Biochemist: The target is the fibronectin type-III domain of human ephrin type-A receptor 4: APSSIALVQAKEVTRYSVALAWLEPDRPNGVILEYEVKYYEKDQNERSYRIVRTAARNTDIKGLNPLTSYVFHVRARTAAGYGDFSEPLEVTTNTVPS

The starting binder is an antibody Fv: VH: QVQLVQSGAEVKKPGASVKVSCKASGYTFKSYSMHWVRQAPGQGLEWMGYIWIQFNRTKYHQNFKDRVTMTRDTSISTAYMELSRLRSDDTAVYYCARDDLMSERVGAMDYWGQGTTVTVSS VL: DIVMSQSPSSLSASVGDRVTITCKSSQSLYDIYQGKNFLAWYQQKPGKSPKLLIYWASSLESGVPDRFSGSGSGTDFTLTISSLQPEDFATYYCQQASKGMTFGQGTKLEIK

Predicted starting complex, target first:
């Protein structure tokens, strides 16, 4: 299975979205087939998470609430399965104009 | 054969602290969260909080957040709960229980430790 | 906290009876992203740890007899034992996992 992803970054943050990018695993241990992004609201139910899958090393997470803190994790998959999820990345979306 | 084995019974005086251990076996320890739940004599179940083993992140119930510390040692697959400034109403059986925070059994504790009786008396 | 109210607090029943226990939450437990209600049921016998029976309101835990079933959604949930067996005399708890965790006060099921 691939090693965990060492760095996940928020490249752009809006009121309703977060653009994420990340590095490949240091030890892929096979051909990377896809990445899985899990995210949820920080101070709410972590069990109420959403999933985005992509072959790319970036994705734009949309449909978020403004002025809300989210936690993001990313993992890679090979034919051998998923690696461990990355360290949490916490991002707060921008506020709405009043 | 998932197993959670807790440390033995403790007798403490008011004002002291207690640290209960919970050793896990039969599964990948870091893939689960560990919850702590207590039960006073003749009473129902009271959730105290959890530790997300992989990330060493904790969430405590408001009633305990000033007095409880949950930790783990992944090298020996053991979780710990420490409760400080003990009072007589902290007398209870303390349970550890696992939950898969990120999978199909989200929100339910499928395996529980045997319980650790903590008695707080002068 | 989300308040969980169980009914009844205790009941007496005979082997072979159909038993229904209800649980109400102060807030909806339905999660639109998972499409599930974060509601579980546990059985606890004296001196023993709780045992998981039902998760996601209606999913039967592995190894639990199919005489146990769960139903309900949102704020109203029911545990049913279709034909009571001698080993079913215990205390039953519902539990929410939508915001932290909260248990109902318990329902003691006694032999008549």
């Amino acid at each position: 299975a691939p090693s965990s992803i060492a760095l996940v970054q928020a490249k752009e943050v809006t009121r309703y979205s977060v653009a994420l990018a990340w590095l490949e695993p240091d030890r892929p241990n096979g051909v990377i087939l896809e990445y899985e992004v899990k995210y949820y609201e920080k101070d709410q139910n972590e069990r109420s998470y959403r999933i985005v899958r992509t072959a790319a090393r970036n994705t734009d997470i949309k449909g978020l609430n403004p002025l809300t803190s989210y936690v993001f994790h990313v993992r890679a998959r090979t034919a051998a399965g998923y690696g461990d999820f990355s360290e949490p990345l916490e991002v707060t979306t921008n506020t709405v104009p009043s | 054969q998932v197993q959670l084995v807790q440390s033995g019974a403790e007798v403490k005086k008011p004002g002291a602290s207690v640290k209960v251990s919970c050793k896990a076996s039969g599964y990948t320890f870091k893939s689960y969260s560990m919850h702590w739940v207590r039960q006073a004599p003749g009473q129902g179940l009271e959730w105290m909080g959890y530790i997300w083993i992989q990330f060493n992140r904790t969430k405590y119930h408001q009633n305990f957040k000033d007095r409880v510390t949950m930790t783990r040692d992944t090298s020996i697959s053991t979780a710990y709960m420490e409760l400080s400034r003990l009072r007589s109403d902290d007398t209870a059986v303390y349970y550890c229980a696992r939950d898969d925070l990120m999978s199909e059994r989200v929100g339910a504790m499928d395996y529980w430790g045997q319980g650790t009786t903590v008695t707080v008396s002068s | 906290d989300i308040v969980m109210s169980q009914s009844p607090s205790s009941l007496s029943a005979s082997v072979g009876d159909r038993v229904t226990i209800t649980c109400k939450s102060s807030q909806s437990l339905y999660d639109i992203y998972q499409g599930k209600n974060f509601l579980a049921w546990y059985q606890q016998k004296p001196g023993k740890s709780p045992k998981l029976l039902i998760y996601w309101a209606s999913s039967l835990e592995s190894g639990v007899p199919d005489r146990f079933s769960g139903s309900g959604s949102g704020t109203d949930f029911t545990l049913t034992i279709s034909s009571l067996q001698p080993e079913d005399f215990a205390t039953y708890y519902c539990q929410q996992a939508s915001k932290g965790m909260t248990f109902g006060q318990g329902t003691k099921l006694e032999i008549k």

How does it sit?

Structural biologist: All structures and binding effects here come from computation, not measurement. Numbering runs sequentially along each chain. The Fv surrounds the target's Gln44–Tyr49 loop. Target Arg47 forms a salt bridge with heavy-chain Asp99 and lies against heavy-chain Leu101 and Val106 and light-chain Phe38 and Ala97. At a second target loop, Asp84–Pro88, heavy-chain Lys30 supplies a salt bridge and heavy-chain Phe55 an aromatic surface.

Biochemist: Compared with the starting design, does light-chain Ser98Gly improve binding?

Structural biologist: No, predicted binding is on a par, so serine stays. This CDR-L3 residue's backbone hydrogen bond to target Asn45 fades to a glancing contact, and heavy-chain Met102 leaves target Lys38. Neither contact seems decisive.

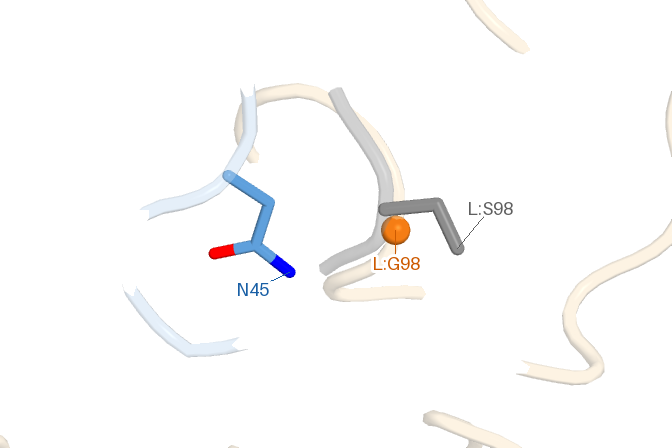
Light-chain Ser98Gly beside target Asn45, with the old side chain gray, the new orange and target residues blue. The close-ups each come from a single predicted structure, whose polar contacts are dashed; the description keeps to bonds found in a majority of the models.

Biochemist: Briefly, what does heavy-chain Lys30Arg/Met34Ile do for binding?

Structural biologist: It improves predicted binding and becomes the current lead. In CDR-H1, Arg30 keeps the salt bridge to target Asp84, while position 34 makes no stable target contact either way. Arginine may pair better with the carboxylate, or isoleucine may support the loop; this trial cannot separate them.

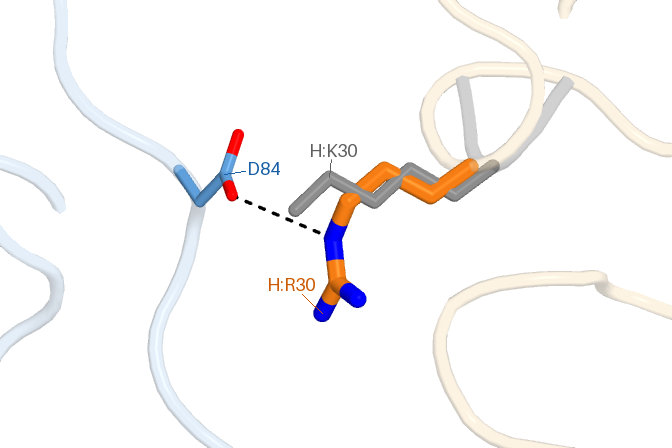
Heavy-chain Lys30Arg with target Asp84.

Biochemist: How does light-chain Tyr33Gln/Gln34Met alter recognition of the target?

Structural biologist: Predicted recognition worsens sharply. In CDR-L1, Tyr33 rests against target Arg50, and Gln34 contacts target Tyr49 and hydrogen-bonds to its backbone. The mutant cannot be placed reliably, but losing both an aromatic face and a well-positioned amide is a plausible cause.

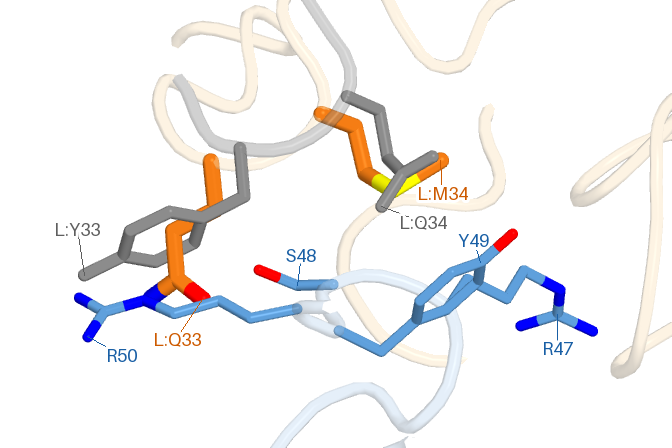
Light-chain Tyr33Gln/Gln34Met with target Arg47, Ser48, Tyr49 and Arg50.

Biochemist: Against the current lead, does heavy-chain Val106Ile/light-chain Phe38Val bind better?

Structural biologist: No, computed binding declines steeply, leaving no dependable pose. Both original residues, in CDR-H3 and CDR-L1 respectively, flank target Arg47. Enlarging one while shrinking the other may distort its pocket.

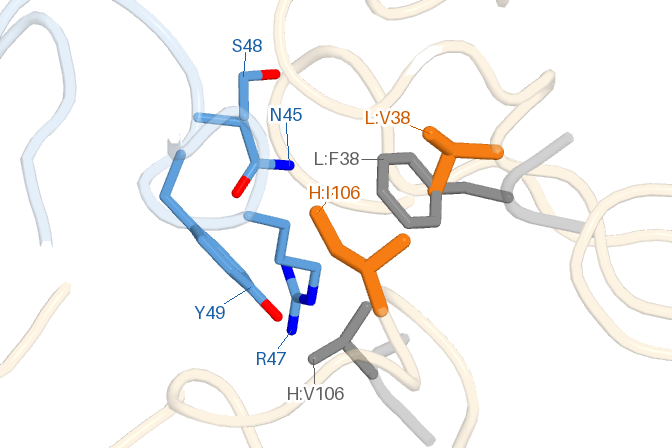
Heavy-chain Val106Ile/light-chain Phe38Val with target Asn45, Arg47, Ser48 and Tyr49.

Biochemist: Briefly, light-chain Met101Phe and binding?

Structural biologist: It is predicted to impair it severely. This CDR-L3 methionine only grazes target Arg47, and the mutant's placement is uncertain, so contacts explain little. Perhaps a rigid ring cannot fit where flexible methionine does.

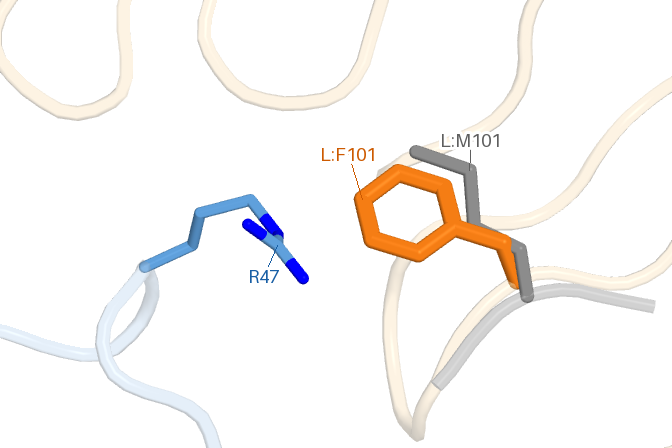
Light-chain Met101Phe with target Arg47.

Biochemist: How does heavy-chain Tyr50Arg change recognition?

Structural biologist: Modelled recognition worsens. The CDR-H2 tyrosine's hydrogen bond to target Glu46 becomes a salt bridge, and heavy-chain Arg57 gains contact with target Pro88. Those gains don't explain the decline. The ring may fit better, or stripping water from arginine may cost more than the bridge repays.

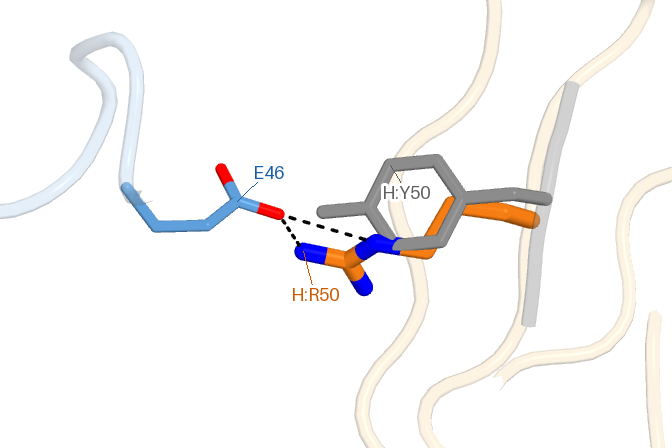
Heavy-chain Tyr50Arg with target Glu46.

Biochemist: Does heavy-chain Arg30Gly/Arg57Gln improve on the current lead?

Structural biologist: No, expected binding falls greatly, and no trustworthy pose emerges. Glycine cannot keep Arg30's salt bridge to target Asp84, whereas Arg57, in CDR-H2, only brushes target Pro88 in the current lead. That makes the bridge the likelier loss, though neither mutation is isolated.

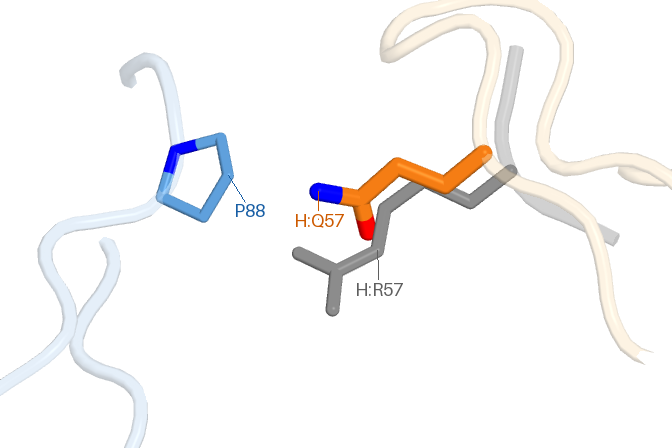
Heavy-chain Arg57Gln with target Pro88.

Biochemist: In short, what does heavy-chain Arg30His/Phe55Gln do?

Structural biologist: It badly impairs predicted binding, with the pose unresolved. Histidine, shorter and mostly neutral, is probably a poor partner for target Asp84. Glutamine removes the CDR-H2 ring that covers target His73, Ser86, Glu87 and Pro88. Either change could be responsible.

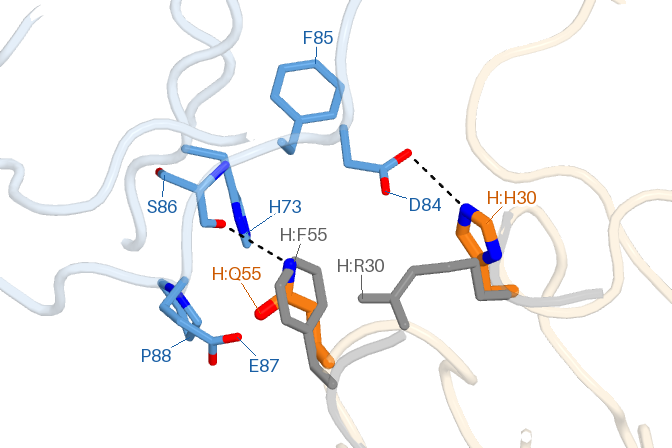
Heavy-chain Arg30His/Phe55Gln with target His73 and Asp84 through Pro88.

Biochemist: How does heavy-chain Val106Pro/light-chain Asp31Asn affect recognition?

Structural biologist: Recognition is predicted to worsen. Proline still lies against target Arg47, and asparagine keeps the CDR-L1 aspartate's hydrogen bond and packing with target Ser48. Heavy-chain Arg57 even adds a hydrogen bond to target Tyr40, so the contacts leave the decline unexplained.

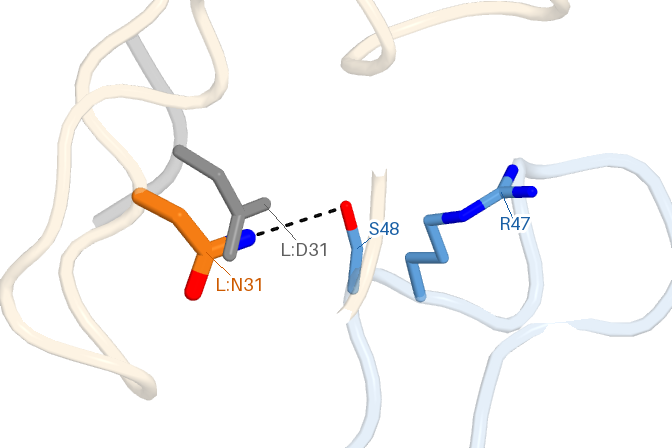
Light-chain Asp31Asn with target Arg47 and Ser48.

Biochemist: Compared with the current lead, does heavy-chain Asp99Glu bind better?

Structural biologist: Yes, predicted binding improves, and this becomes the current lead. Both acids form a salt bridge from CDR-H3 to target Arg47. Glutamate's extra methylene may let the same charge approach with better geometry.

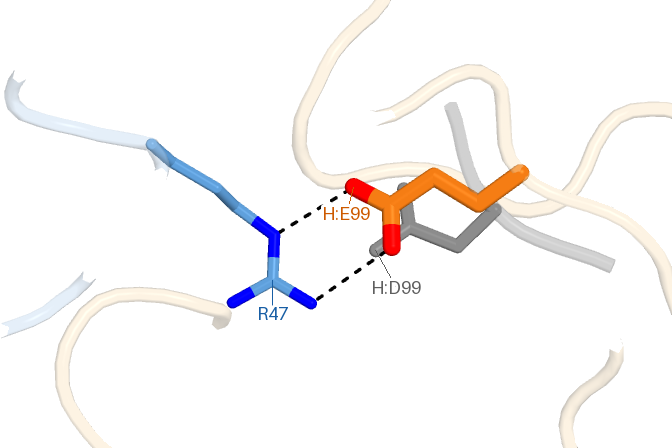
Heavy-chain Asp99Glu with target Arg47.

Biochemist: Briefly, heavy-chain Leu101Ile and binding?

Structural biologist: There is essentially no computed effect, so leucine stays. In CDR-H3 it touches target Glu46 and Arg47, while isoleucine keeps only Glu46. The position apparently tolerates some change in hydrophobic shape.

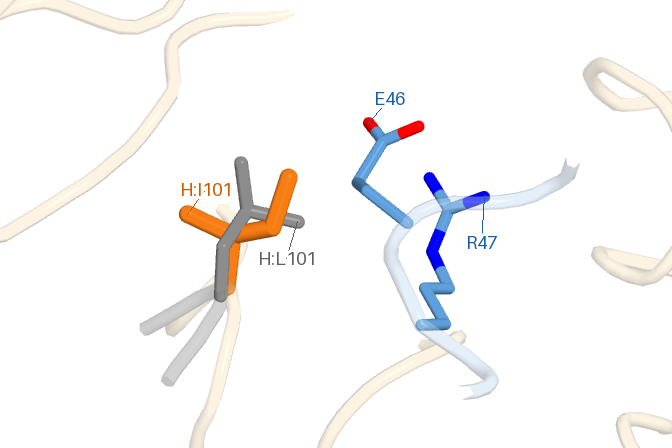
Heavy-chain Leu101Ile with target Glu46 and Arg47.

Biochemist: How does light-chain Asp31Gly/Tyr33Phe alter recognition?

Structural biologist: Predicted recognition is far worse, without a credible pose. Glycine removes the side chain at a position that hydrogen-bonds to target Ser48 and may loosen CDR-L1. Phenylalanine retains a ring for target Arg50 but lacks the hydroxyl. I suspect the glycine, though either could matter.

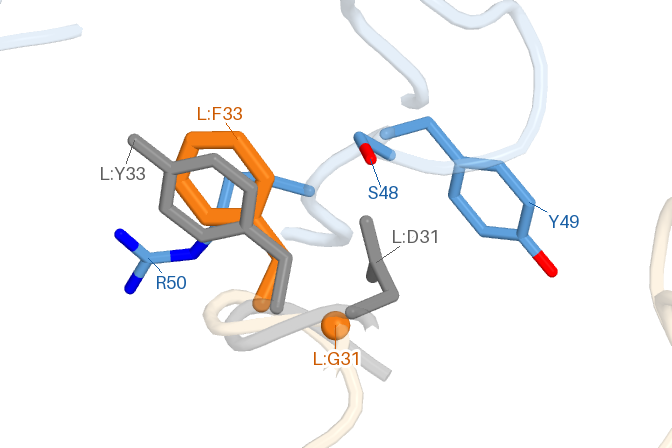
Light-chain Asp31Gly/Tyr33Phe with target Ser48, Tyr49 and Arg50.

Biochemist: Does heavy-chain Gly107Trp bind better than the current lead?

Structural biologist: No, modelled binding is about level, so glycine stays. Tryptophan turns a faint CDR-H3 contact with target Arg47 into packing, and heavy-chain Met102 gains target Tyr40 and Tyr49. However, heavy-chain Val106 loses target Arg47, and heavy-chain Glu104 nears the like-charged target Glu36. Gains and costs may cancel.

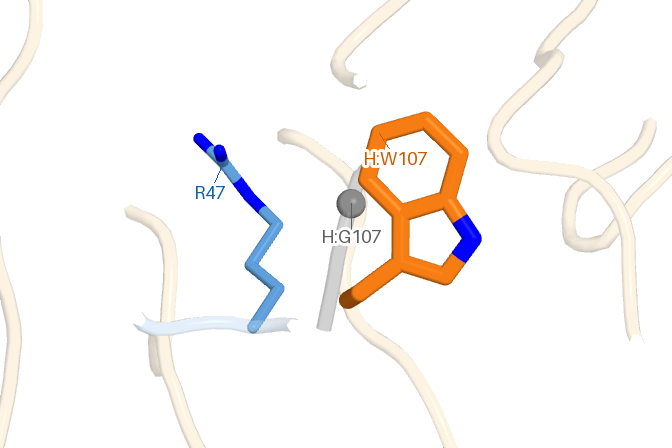
Heavy-chain Gly107Trp with target Arg47.

Biochemist: In brief, what does heavy-chain Trp52Tyr/Val106Pro do?

Structural biologist: It improves predicted binding and becomes the current lead. In CDR-H2, Trp52 leans on target Glu46, whereas tyrosine makes no lasting contact; Pro106 stays against target Arg47. Heavy-chain Arg57 gains a salt bridge to target Glu46 and a hydrogen bond to target Tyr40, while heavy-chain Met102 loses target Phe85. The smaller ring may make room for that arginine, but the Tyr40 bond appears in both proline trials, so neither mutation earns sole credit.

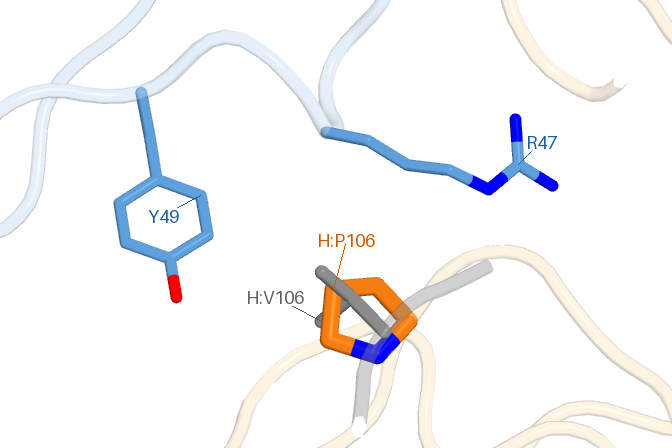
Heavy-chain Val106Pro with target Arg47 and Tyr49.

Biochemist: How does heavy-chain Tyr50Asn/Phe55Arg change recognition?

Structural biologist: Computed recognition worsens greatly. Asn50 loses the hydrogen bond to target Glu46. Arg55 bridges to that glutamate but keeps only target Pro88 from the ring's former patch. Heavy-chain Arg30 switches from target Asp84 to Glu87, heavy-chain Gln54 gains target Ser86 and Pro88, and heavy-chain Arg57 loses target Tyr40. The binder seems to shift, with new charge pairs failing to replace two aromatic residues.

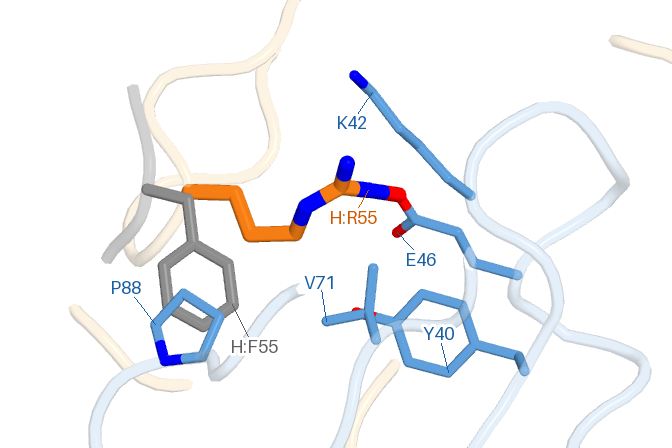
Heavy-chain Phe55Arg, with the old binder overlaid on the new pose, beside target Tyr40, Lys42, Glu46, Val71 and Pro88.

Biochemist: Which design comes out best overall?

Structural biologist: The one carrying heavy-chain Lys30Arg/Met34Ile/Trp52Tyr/Asp99Glu/Val106Pro and the original light chain. Its modelled interface is confident, and its predicted binding is far better than the starting design's: VH: QVQLVQSGAEVKKPGASVKVSCKASGYTFRSYSIHWVRQAPGQGLEWMGYIYIQFNRTKYHQNFKDRVTMTRDTSISTAYMELSRLRSDDTAVYYCAREDLMSERPGAMDYWGQGTTVTVSS VL: DIVMSQSPSSLSASVGDRVTITCKSSQSLYDIYQGKNFLAWYQQKPGKSPKLLIYWASSLESGVPDRFSGSGSGTDFTLTISSLQPEDFATYYCQQASKGMTFGQGTKLEIK

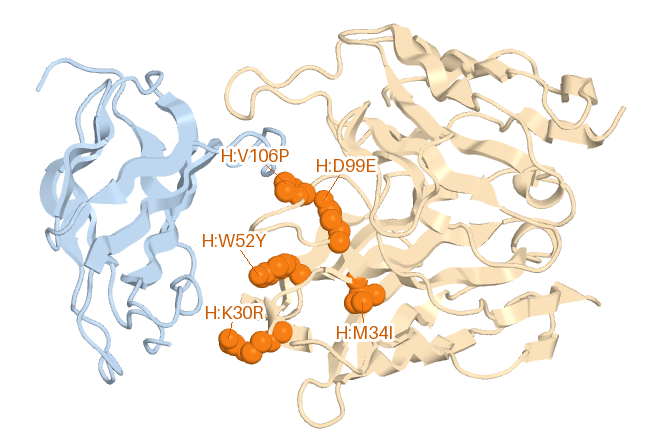
The whole final complex, with the target pale blue, the binder pale orange and side chains that differ from the start as orange spheres.

Biochemist: So what does this target want from a binder?

Structural biologist: The predictions favor enclosing target Arg47, with glutamate at heavy-chain 99 and nonpolar walls from heavy-chain Leu101 and Pro106 and light-chain Phe38. For target Glu46, they favor heavy-chain Tyr50, accompanied by Arg57. At the second loop, they favor heavy-chain Arg30 opposite target Asp84 and an aromatic heavy-chain Phe55 over target His73 and Ser86–Pro88. They also favor keeping light-chain Asp31 and Gln34 for hydrogen bonding and Tyr33 for its ring, along target Ser48–Arg50. Much of this rests on paired mutations, so individual contributions remain uncertain.

They disfavor phenylalanine at light-chain 101, trading interface aromatics for polar or charged residues, and replacing charged contact residues with glycine. An added salt bridge alone is no assurance of better predicted binding.